The target is a MoaD/ThiS family protein from Bacillota, or possibly one domain of it. Proteins of this family are generally small sulfur carriers.

Target sequence: MQVINTGNVPDKKLITVVLRSHINPSPNLEGFSIGKKMQVKLPYDMCLDEFLKTFFHENLNEIGLIAINGRMVNSRRTLSEGDFIDIFSRIAGG

The binding site combines strand residues, including Arg20, Leu65 and Phe88, with loops that carry His22, Gly35, Gly70, Arg71 and Met72. It extends to the target's tail, around Ala92 and Gly93. The starting design is a 94-residue minibinder that meets this surface mainly with its first two helices.

Starting sequence: SMEREERRMRQLFEVVRNAESEEQLEEVAEIFGNIYRVLVRALLRMLLEAERGGVPRAERERIVREVREKHERYSRLARRFARLARREYRKLQQ

The two are predicted to dock like this:
Amino acid sequence: MQVINTGNVPDKKLITVVLRSHINPSPNLEGFSIGKKMQVKLPYDMCLDEFLKTFFHENLNEIGLIAINGRMVNSRRTLSEGDFIDIFSRIAGG
Amino acid sequence: SMEREERRMRQLFEVVRNAESEEQLEEVAEIFGNIYRVLVRALLRMLLEAERGGVPRAERERIVREVREKHERYSRLARRFARLARREYRKLQQ
């Protein structure tokens, strides 16, 4: 379970999302494996672009498409409790 | 691995079914096509290795059967994807 802490924990709700990524996170996430689901705890109201910058910032250029709950989305979508974030690489193989 | 790439192809069916624009259809089709091309190349590589000197006949026959089976499976996935993508494209034109 990975949690992003803003330094003011008591008043902020956390949400839990499911991440499946075919791109490696940057920095590494404990328990992460390519193509396998893992739970991630995030601050309430985090947008997808903020999530990507936090967990994939060095590898943003590898992203081919992103689906949330099976539907392609743009980066301004706010993440919600239980969202299933599915990240596909633009490049196949290896 | 080829198994991981095949899973990625299967996971894209939900994404194409939910596509909401021609741009989204093109994006998901590109990702699917990249994966399919990589898998076909891997099958060709297996056949070439099976024909190299020193490979026992039984081993070569096993490899050819595996390639045939996988090729049939990947081809079927590609045809189903193409039919689905065409169907979604037509819905968007209505």

Every structure here is computed, and every gain, loss or tie is an estimate rather than a measurement. Each round mutates the best binder so far, called the incumbent, and is judged against it.

What does Gln11→Asp/Ile31→Val do to the starting design? On helix 1, Gln11 rests against the target's Arg20 and Phe88 and hydrogen-bonds to its His22. On helix 2, Ile31 lies on the target's Gly64 and Leu65. The pair is predicted to bind more weakly and is dropped. Asp11 keeps its neighbors and adds a salt bridge to Arg20, while the shorter Val31 loses Gly64. Lost packing or the cost of stripping water from a charge may outweigh the bridge, but the two effects cannot be separated.

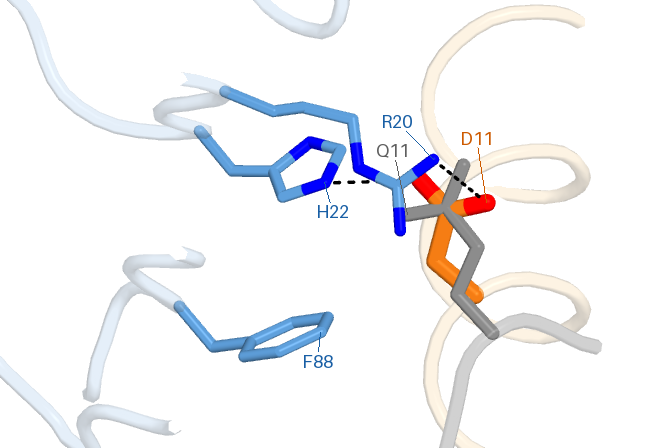
Gln11→Asp beside the target's Arg20, His22 and Phe88, with the old side chain gray, the new one orange and target residues blue. Dashes in these pictures mark polar contacts in a single prediction; the text counts only contacts that most of the models share.

How about Glu5→Leu/Ile35→Leu? Both binder positions face the target's tail, where Glu5 hydrogen-bonds to the Gly93 backbone and Ile35 touches Ala92. The modelled interaction gets much weaker. Leu35 still reaches Ala92, but Leu5 finds no lasting partner. Leucine's side chain cannot hydrogen-bond, which may matter, though the change of shape at 35 could also contribute.

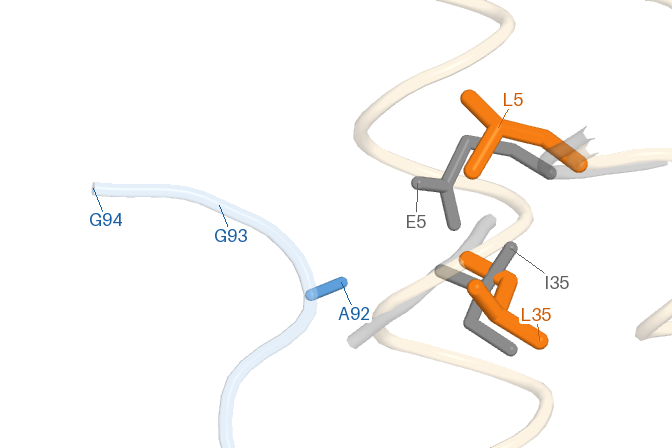
Glu5→Leu/Ile35→Leu with the target's Ala92, Gly93 and Gly94.

What happens with Glu14→Pro/Glu27→Gln? The binder's Glu14 sits against the target's Gly70, and its Glu27 against Met72. This design outperforms in silico and becomes the incumbent, carrying both mutations forward. Pro14 only grazes Gly70, and Gln27 stays on Met72. Shedding two negative charges may help, but the contacts offer no clear explanation, especially as proline usually strains a helix.

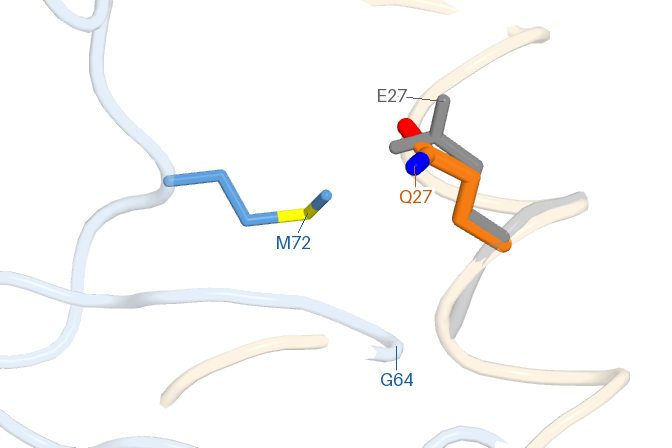
Glu27→Gln near the target's Gly64 and Met72.

Where does Gln24→Tyr/Val28→Tyr lead? These helix 2 residues cover the target's Met72 and Leu65, respectively. The variant is far less likely to bind, by the model, and cannot be placed reliably on the target. Two large rings may overcrowd this patch or disturb the binder's own packing.

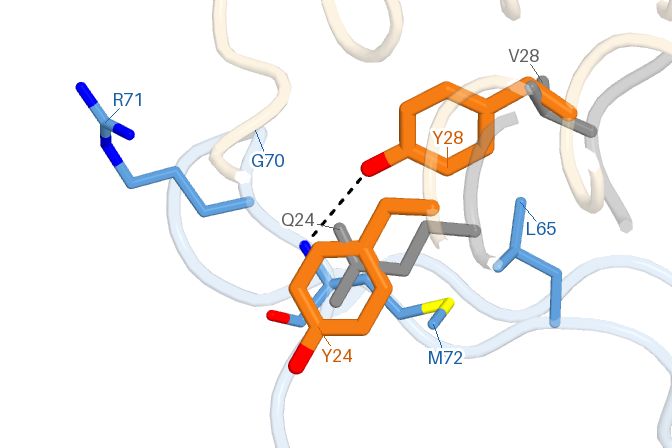
Gln24→Tyr/Val28→Tyr with the target's Leu65, Gly70, Arg71 and Met72.

What about Glu5→Gln/Gln11→Arg? Glu5 is the binder's link to the target's Gly93, and Gln11 now hydrogen-bonds to both Arg20 and His22 while touching Phe88. Predicted binding is about the same, so the incumbent stays. Gln5 only skims the tail. Arg11 keeps the packing and bonds to the target's Gly35 backbone, but brings a positive charge close to Arg20. Gains and losses may cancel.

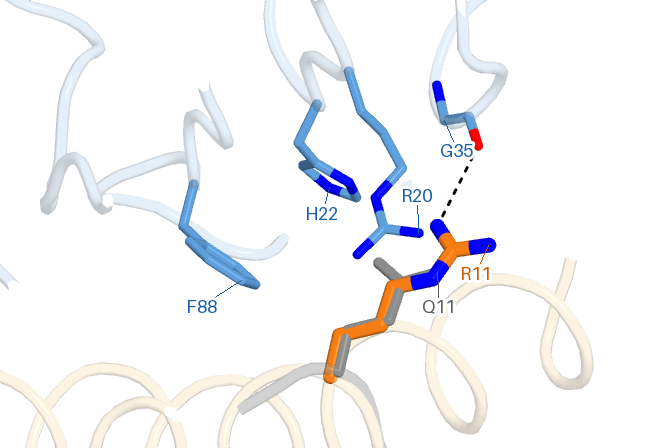
Gln11→Arg among the target's Arg20, His22, Gly35 and Phe88.

What comes of Arg8→Ala? Arg8, on helix 1, leans on the target's His22. The mutant is predicted to bind more tightly and takes over as incumbent. Alanine still touches His22, and the binder's Arg7 and Gln11 gain hydrogen bonds to the backbone of the target's Ile34 and Gly35, respectively. The binder's Ile35 slips away from Ala92. Removing a long, charged side chain probably lets helix 1 settle closer to the target's loop.

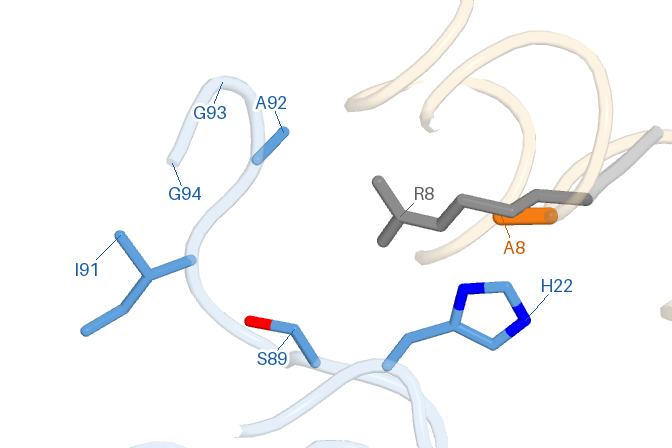
Arg8→Ala with the target's His22 and tail residues including Ala92 and Gly93.

And Gln27→Ala? The binder's Gln27 lies against the target's Met72. The modelled interaction hardly changes, and glutamine is retained. Ala27 scarcely reaches the methionine, suggesting that this contact contributes little, perhaps because the binder's Val15 and Gln24 also cover Met72.

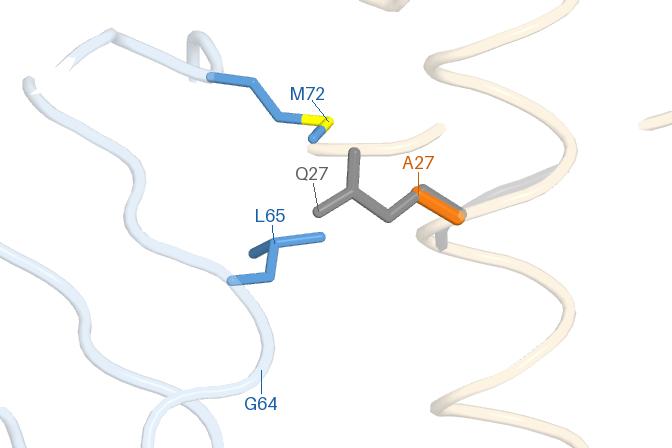
Gln27→Ala beside the target's Gly64, Leu65 and Met72.

How does Gln11→Ile/Gln24→Met fare? Gln11 by now hydrogen-bonds to the target's Arg20, His22 and Gly35, while Gln24 rests on Met72. The pair underperforms in silico by a wide margin. Both new residues keep the packing, but Ile11 makes none of those bonds, and the binder's Arg7 loses its hold on the target's Ile34 and Gly35. Losing this polar network is a plausible cause, although Met24 is never tested alone.

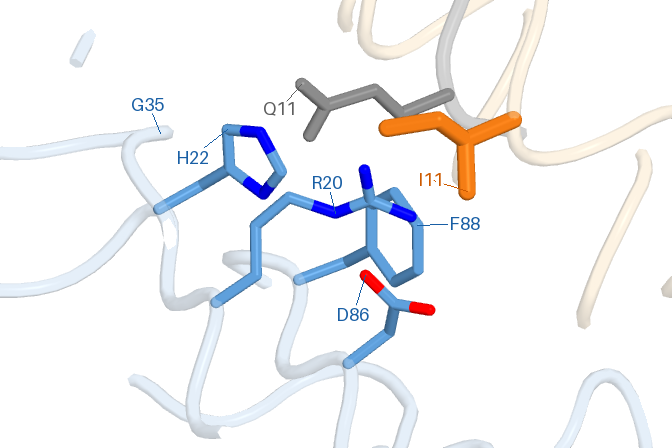
Gln11→Ile with the target's Arg20, His22, Gly35, Asp86 and Phe88.

What does Glu5→Gln do by itself? In the current incumbent, Glu5 only brushes the target's Gly93. The result is a tie in silico, and the mutation is not kept. Gln5 makes no persistent contact, so there seems to be little to lose here in this version of the binder.

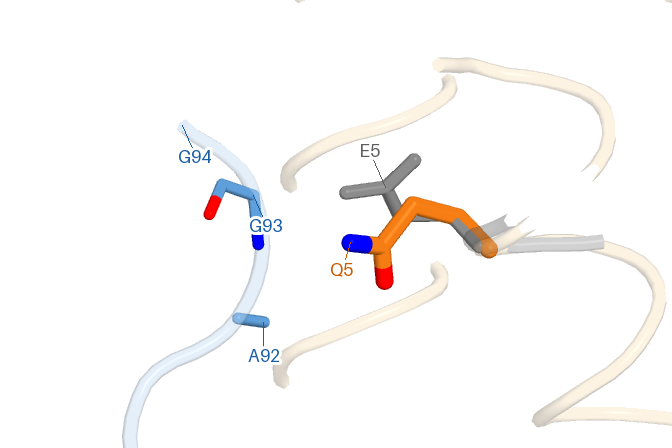
Glu5→Gln near the target's Ala92, Gly93 and Gly94.

What is the effect of Asn18→His/Val38→Asp? The binder's Asn18 hydrogen-bonds to the target's Gly70 backbone and touches Arg71, while Val38 sits on Ala92 and Gly93. The design is less likely to bind, by the model. His18 preserves the hydrogen bond, and Asp38 trades packing on Gly93 for a bond to its backbone. Holding a carboxylate against the small, nonpolar Ala92 may cost more than that bond returns.

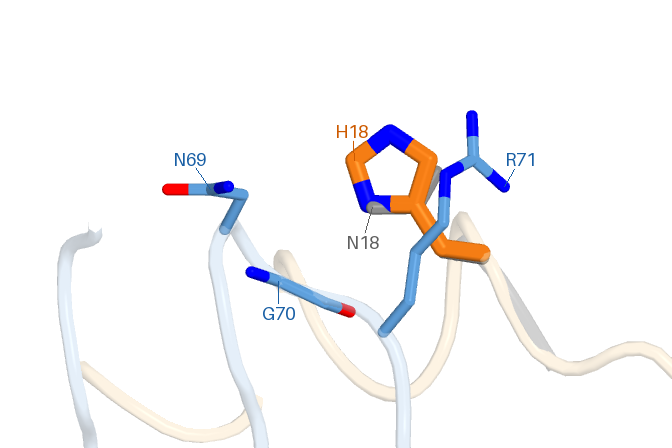
Asn18→His beside the target's Asn69, Gly70 and Arg71.

What about Asn18→His alone? The same asparagine, with its bond to the target's Gly70 and contact with Arg71, is replaced while Val38 stays. Predicted binding holds level, and the incumbent is unchanged. His18 lies against both residues, this time without the hydrogen bond. That points to Asp38, alone or in combination, as the source of the previous round's loss.

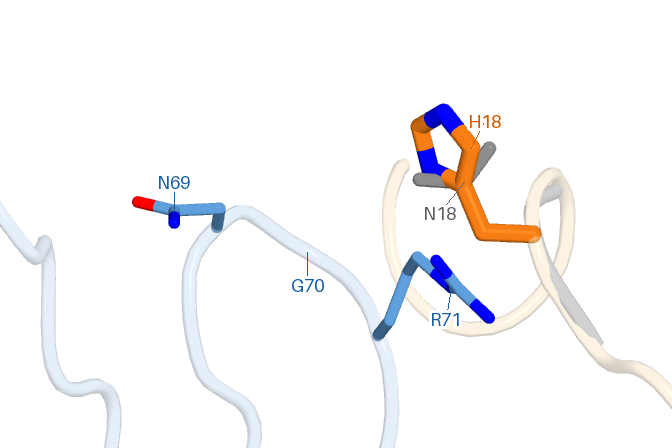
Asn18→His as a single mutation, with the target's Asn69, Gly70 and Arg71.

How does the binder respond to Gln27→His? Gln27's partner is still the target's Met72. The mutant is about as likely to bind, by the model, and is set aside. His27 keeps that contact and adds a hydrogen bond to the target's Gly64 backbone. With alanine, glutamine and histidine all comparable, this position appears forgiving.

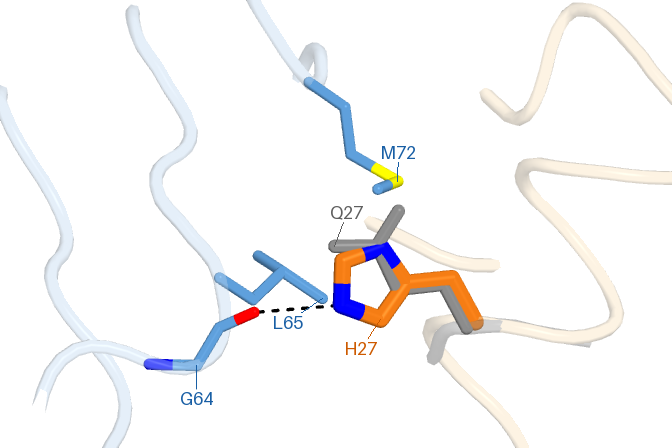
Gln27→His against the target's Gly64, Leu65 and Met72.

What does Gln11→His bring? The binder's glutamine bonds to the target's Arg20, His22 and Gly35 and rests on Phe88. The modelled interaction is essentially unchanged, so Gln11 stays. Histidine gives up the Gly35 bond but keeps the other two and adds packing on His22. Its ring can both donate and accept hydrogen bonds, which probably makes it a fair substitute for the amide.

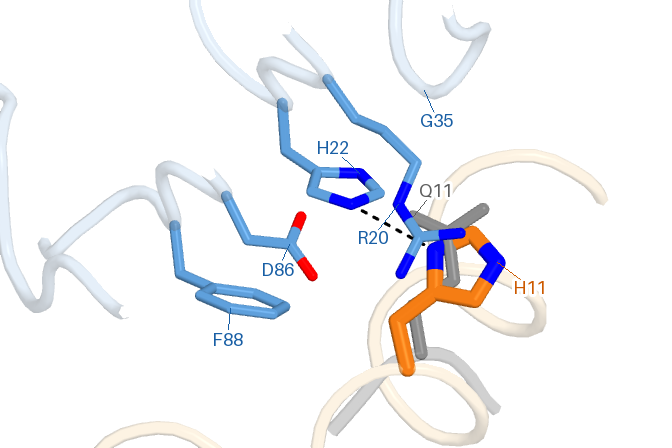
Gln11→His among the target's Arg20, His22, Gly35, Asp86 and Phe88.

And Val38→Gly? Val38, on helix 2, covers the target's Ala92 and Gly93. The variant performs on a par with the incumbent in silico and is not adopted. Gly38 retains only a faint contact with Gly93. Valine's packing therefore seems dispensable, suggesting that aspartate's trouble here comes from what it introduces, most likely its charge.

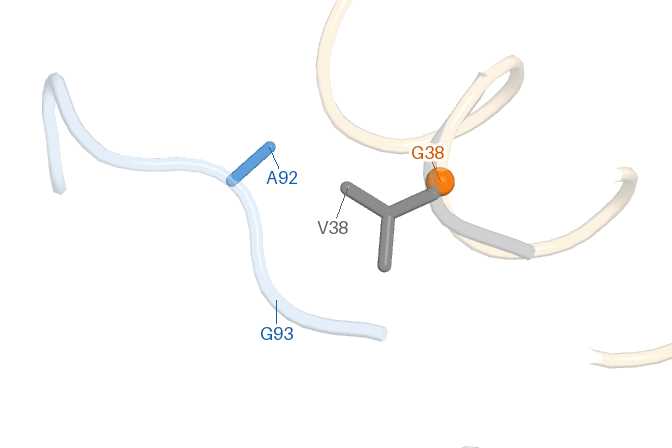
Val38→Gly near the target's Ala92 and Gly93.

What follows from Asn18→Asp? The binder's Asn18 offers its amide to the target's Gly70 backbone, next to Arg71. The mutant is predicted to bind far more weakly, and no dependable arrangement of the complex emerges. A lost hydrogen bond seems insufficient to explain this, since histidine manages without it. More likely, a negative charge is unwelcome near the loop's carbonyl oxygens, even with an arginine nearby.

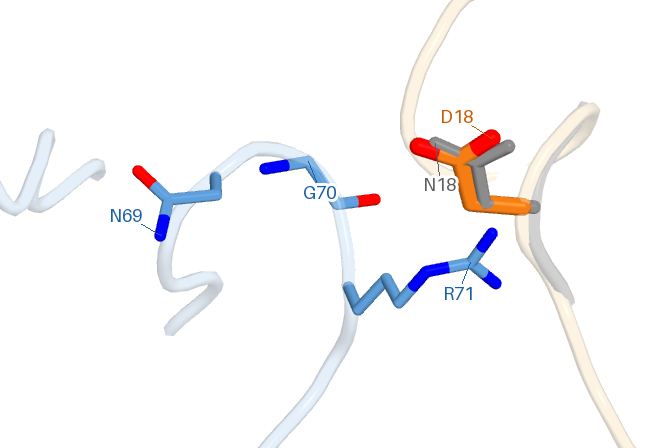
Asn18→Asp, laid onto the earlier design's pose, with the target's Asn69, Gly70 and Arg71.

How does Ile35→His turn out? The binder's Ile35 now makes only glancing contact with the target's Ala92. The modelled interaction gets stronger, and this becomes the new incumbent. His35 sits properly against Ala92, and the binder's Glu5 regains its hydrogen bond to the Gly93 backbone. The flat, polar ring may fit the tail better and help hold it in place.

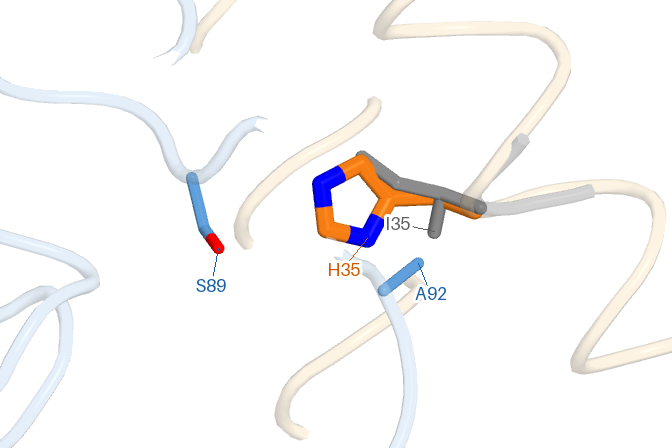
Ile35→His beside the target's Ser89 and Ala92.

What happens with His35→Trp? The binder's newly installed histidine touches the target's Ala92. Tryptophan underperforms in silico, so histidine stays. The larger ring reaches the target's Phe88 and Ser89 as well as Ala92, but more contact need not mean a better fit. Its bulk may crowd the base of the tail.

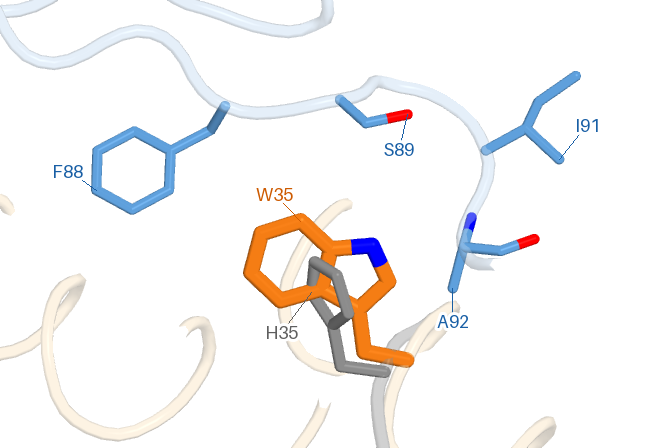
His35→Trp with the target's Phe88, Ser89, Ile91 and Ala92.

What does Glu20→Leu/Val28→Ile do? Glu20, in the loop between the binder's first two helices, forms a salt bridge with the target's Arg71, and Val28 lightly touches Leu65 and Met72. The pair is much less likely to bind, by the model, and its position on the target is uncertain. Leucine cannot make the salt bridge, a likely cost, but extra bulk at 28 may also matter.

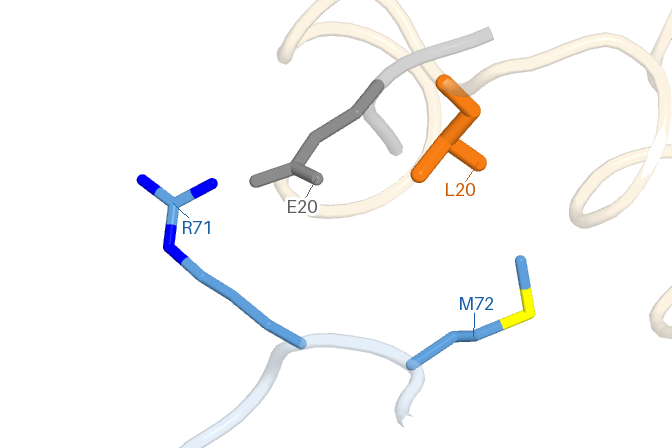
Glu20→Leu near the target's Arg71 and Met72.

The best design overall carries Arg8→Ala/Glu14→Pro/Glu27→Gln/Ile35→His. It far outperforms the starting design in silico, and its interface is predicted with confidence.

Final sequence: SMEREERAMRQLFPVVRNAESEEQLEQVAEIFGNHYRVLVRALLRMLLEAERGGVPRAERERIVREVREKHERYSRLARRFARLARREYRKLQQ

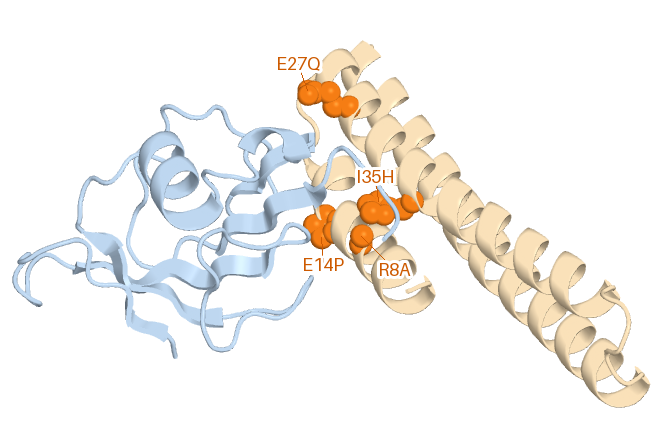
The final complex, with the target pale blue, the binder pale orange and side chains that differ from the start as orange spheres.

So what does this target want? On helix 1, the predictions favor a small residue at binder position 8 and a hydrogen-bonding one, such as glutamine or histidine, at 11, facing the target's Arg20, His22 and Phe88. At 18 they favor neutral asparagine or histidine against the target's Gly70 and Arg71, with Glu20 alongside to supply a salt bridge.

The binder's Leu12, Val15 and Ile31 provide nonpolar cover for the target's Phe88, Met72 and Leu65, though none is tested alone. At the tail, the predictions favor histidine at binder position 35 against Ala92, while Glu5 and Asn34 bond to the target's backbone. Position 27 accepts several neutral side chains, and 38 tolerates even glycine.

The predictions argue against aspartate at 18 and probably at 38, and against tryptophan at 35. More tentatively, because the evidence comes from paired mutations, they discourage added bulk at 24 and 28 and nonpolar replacements at 5, 11 and 20.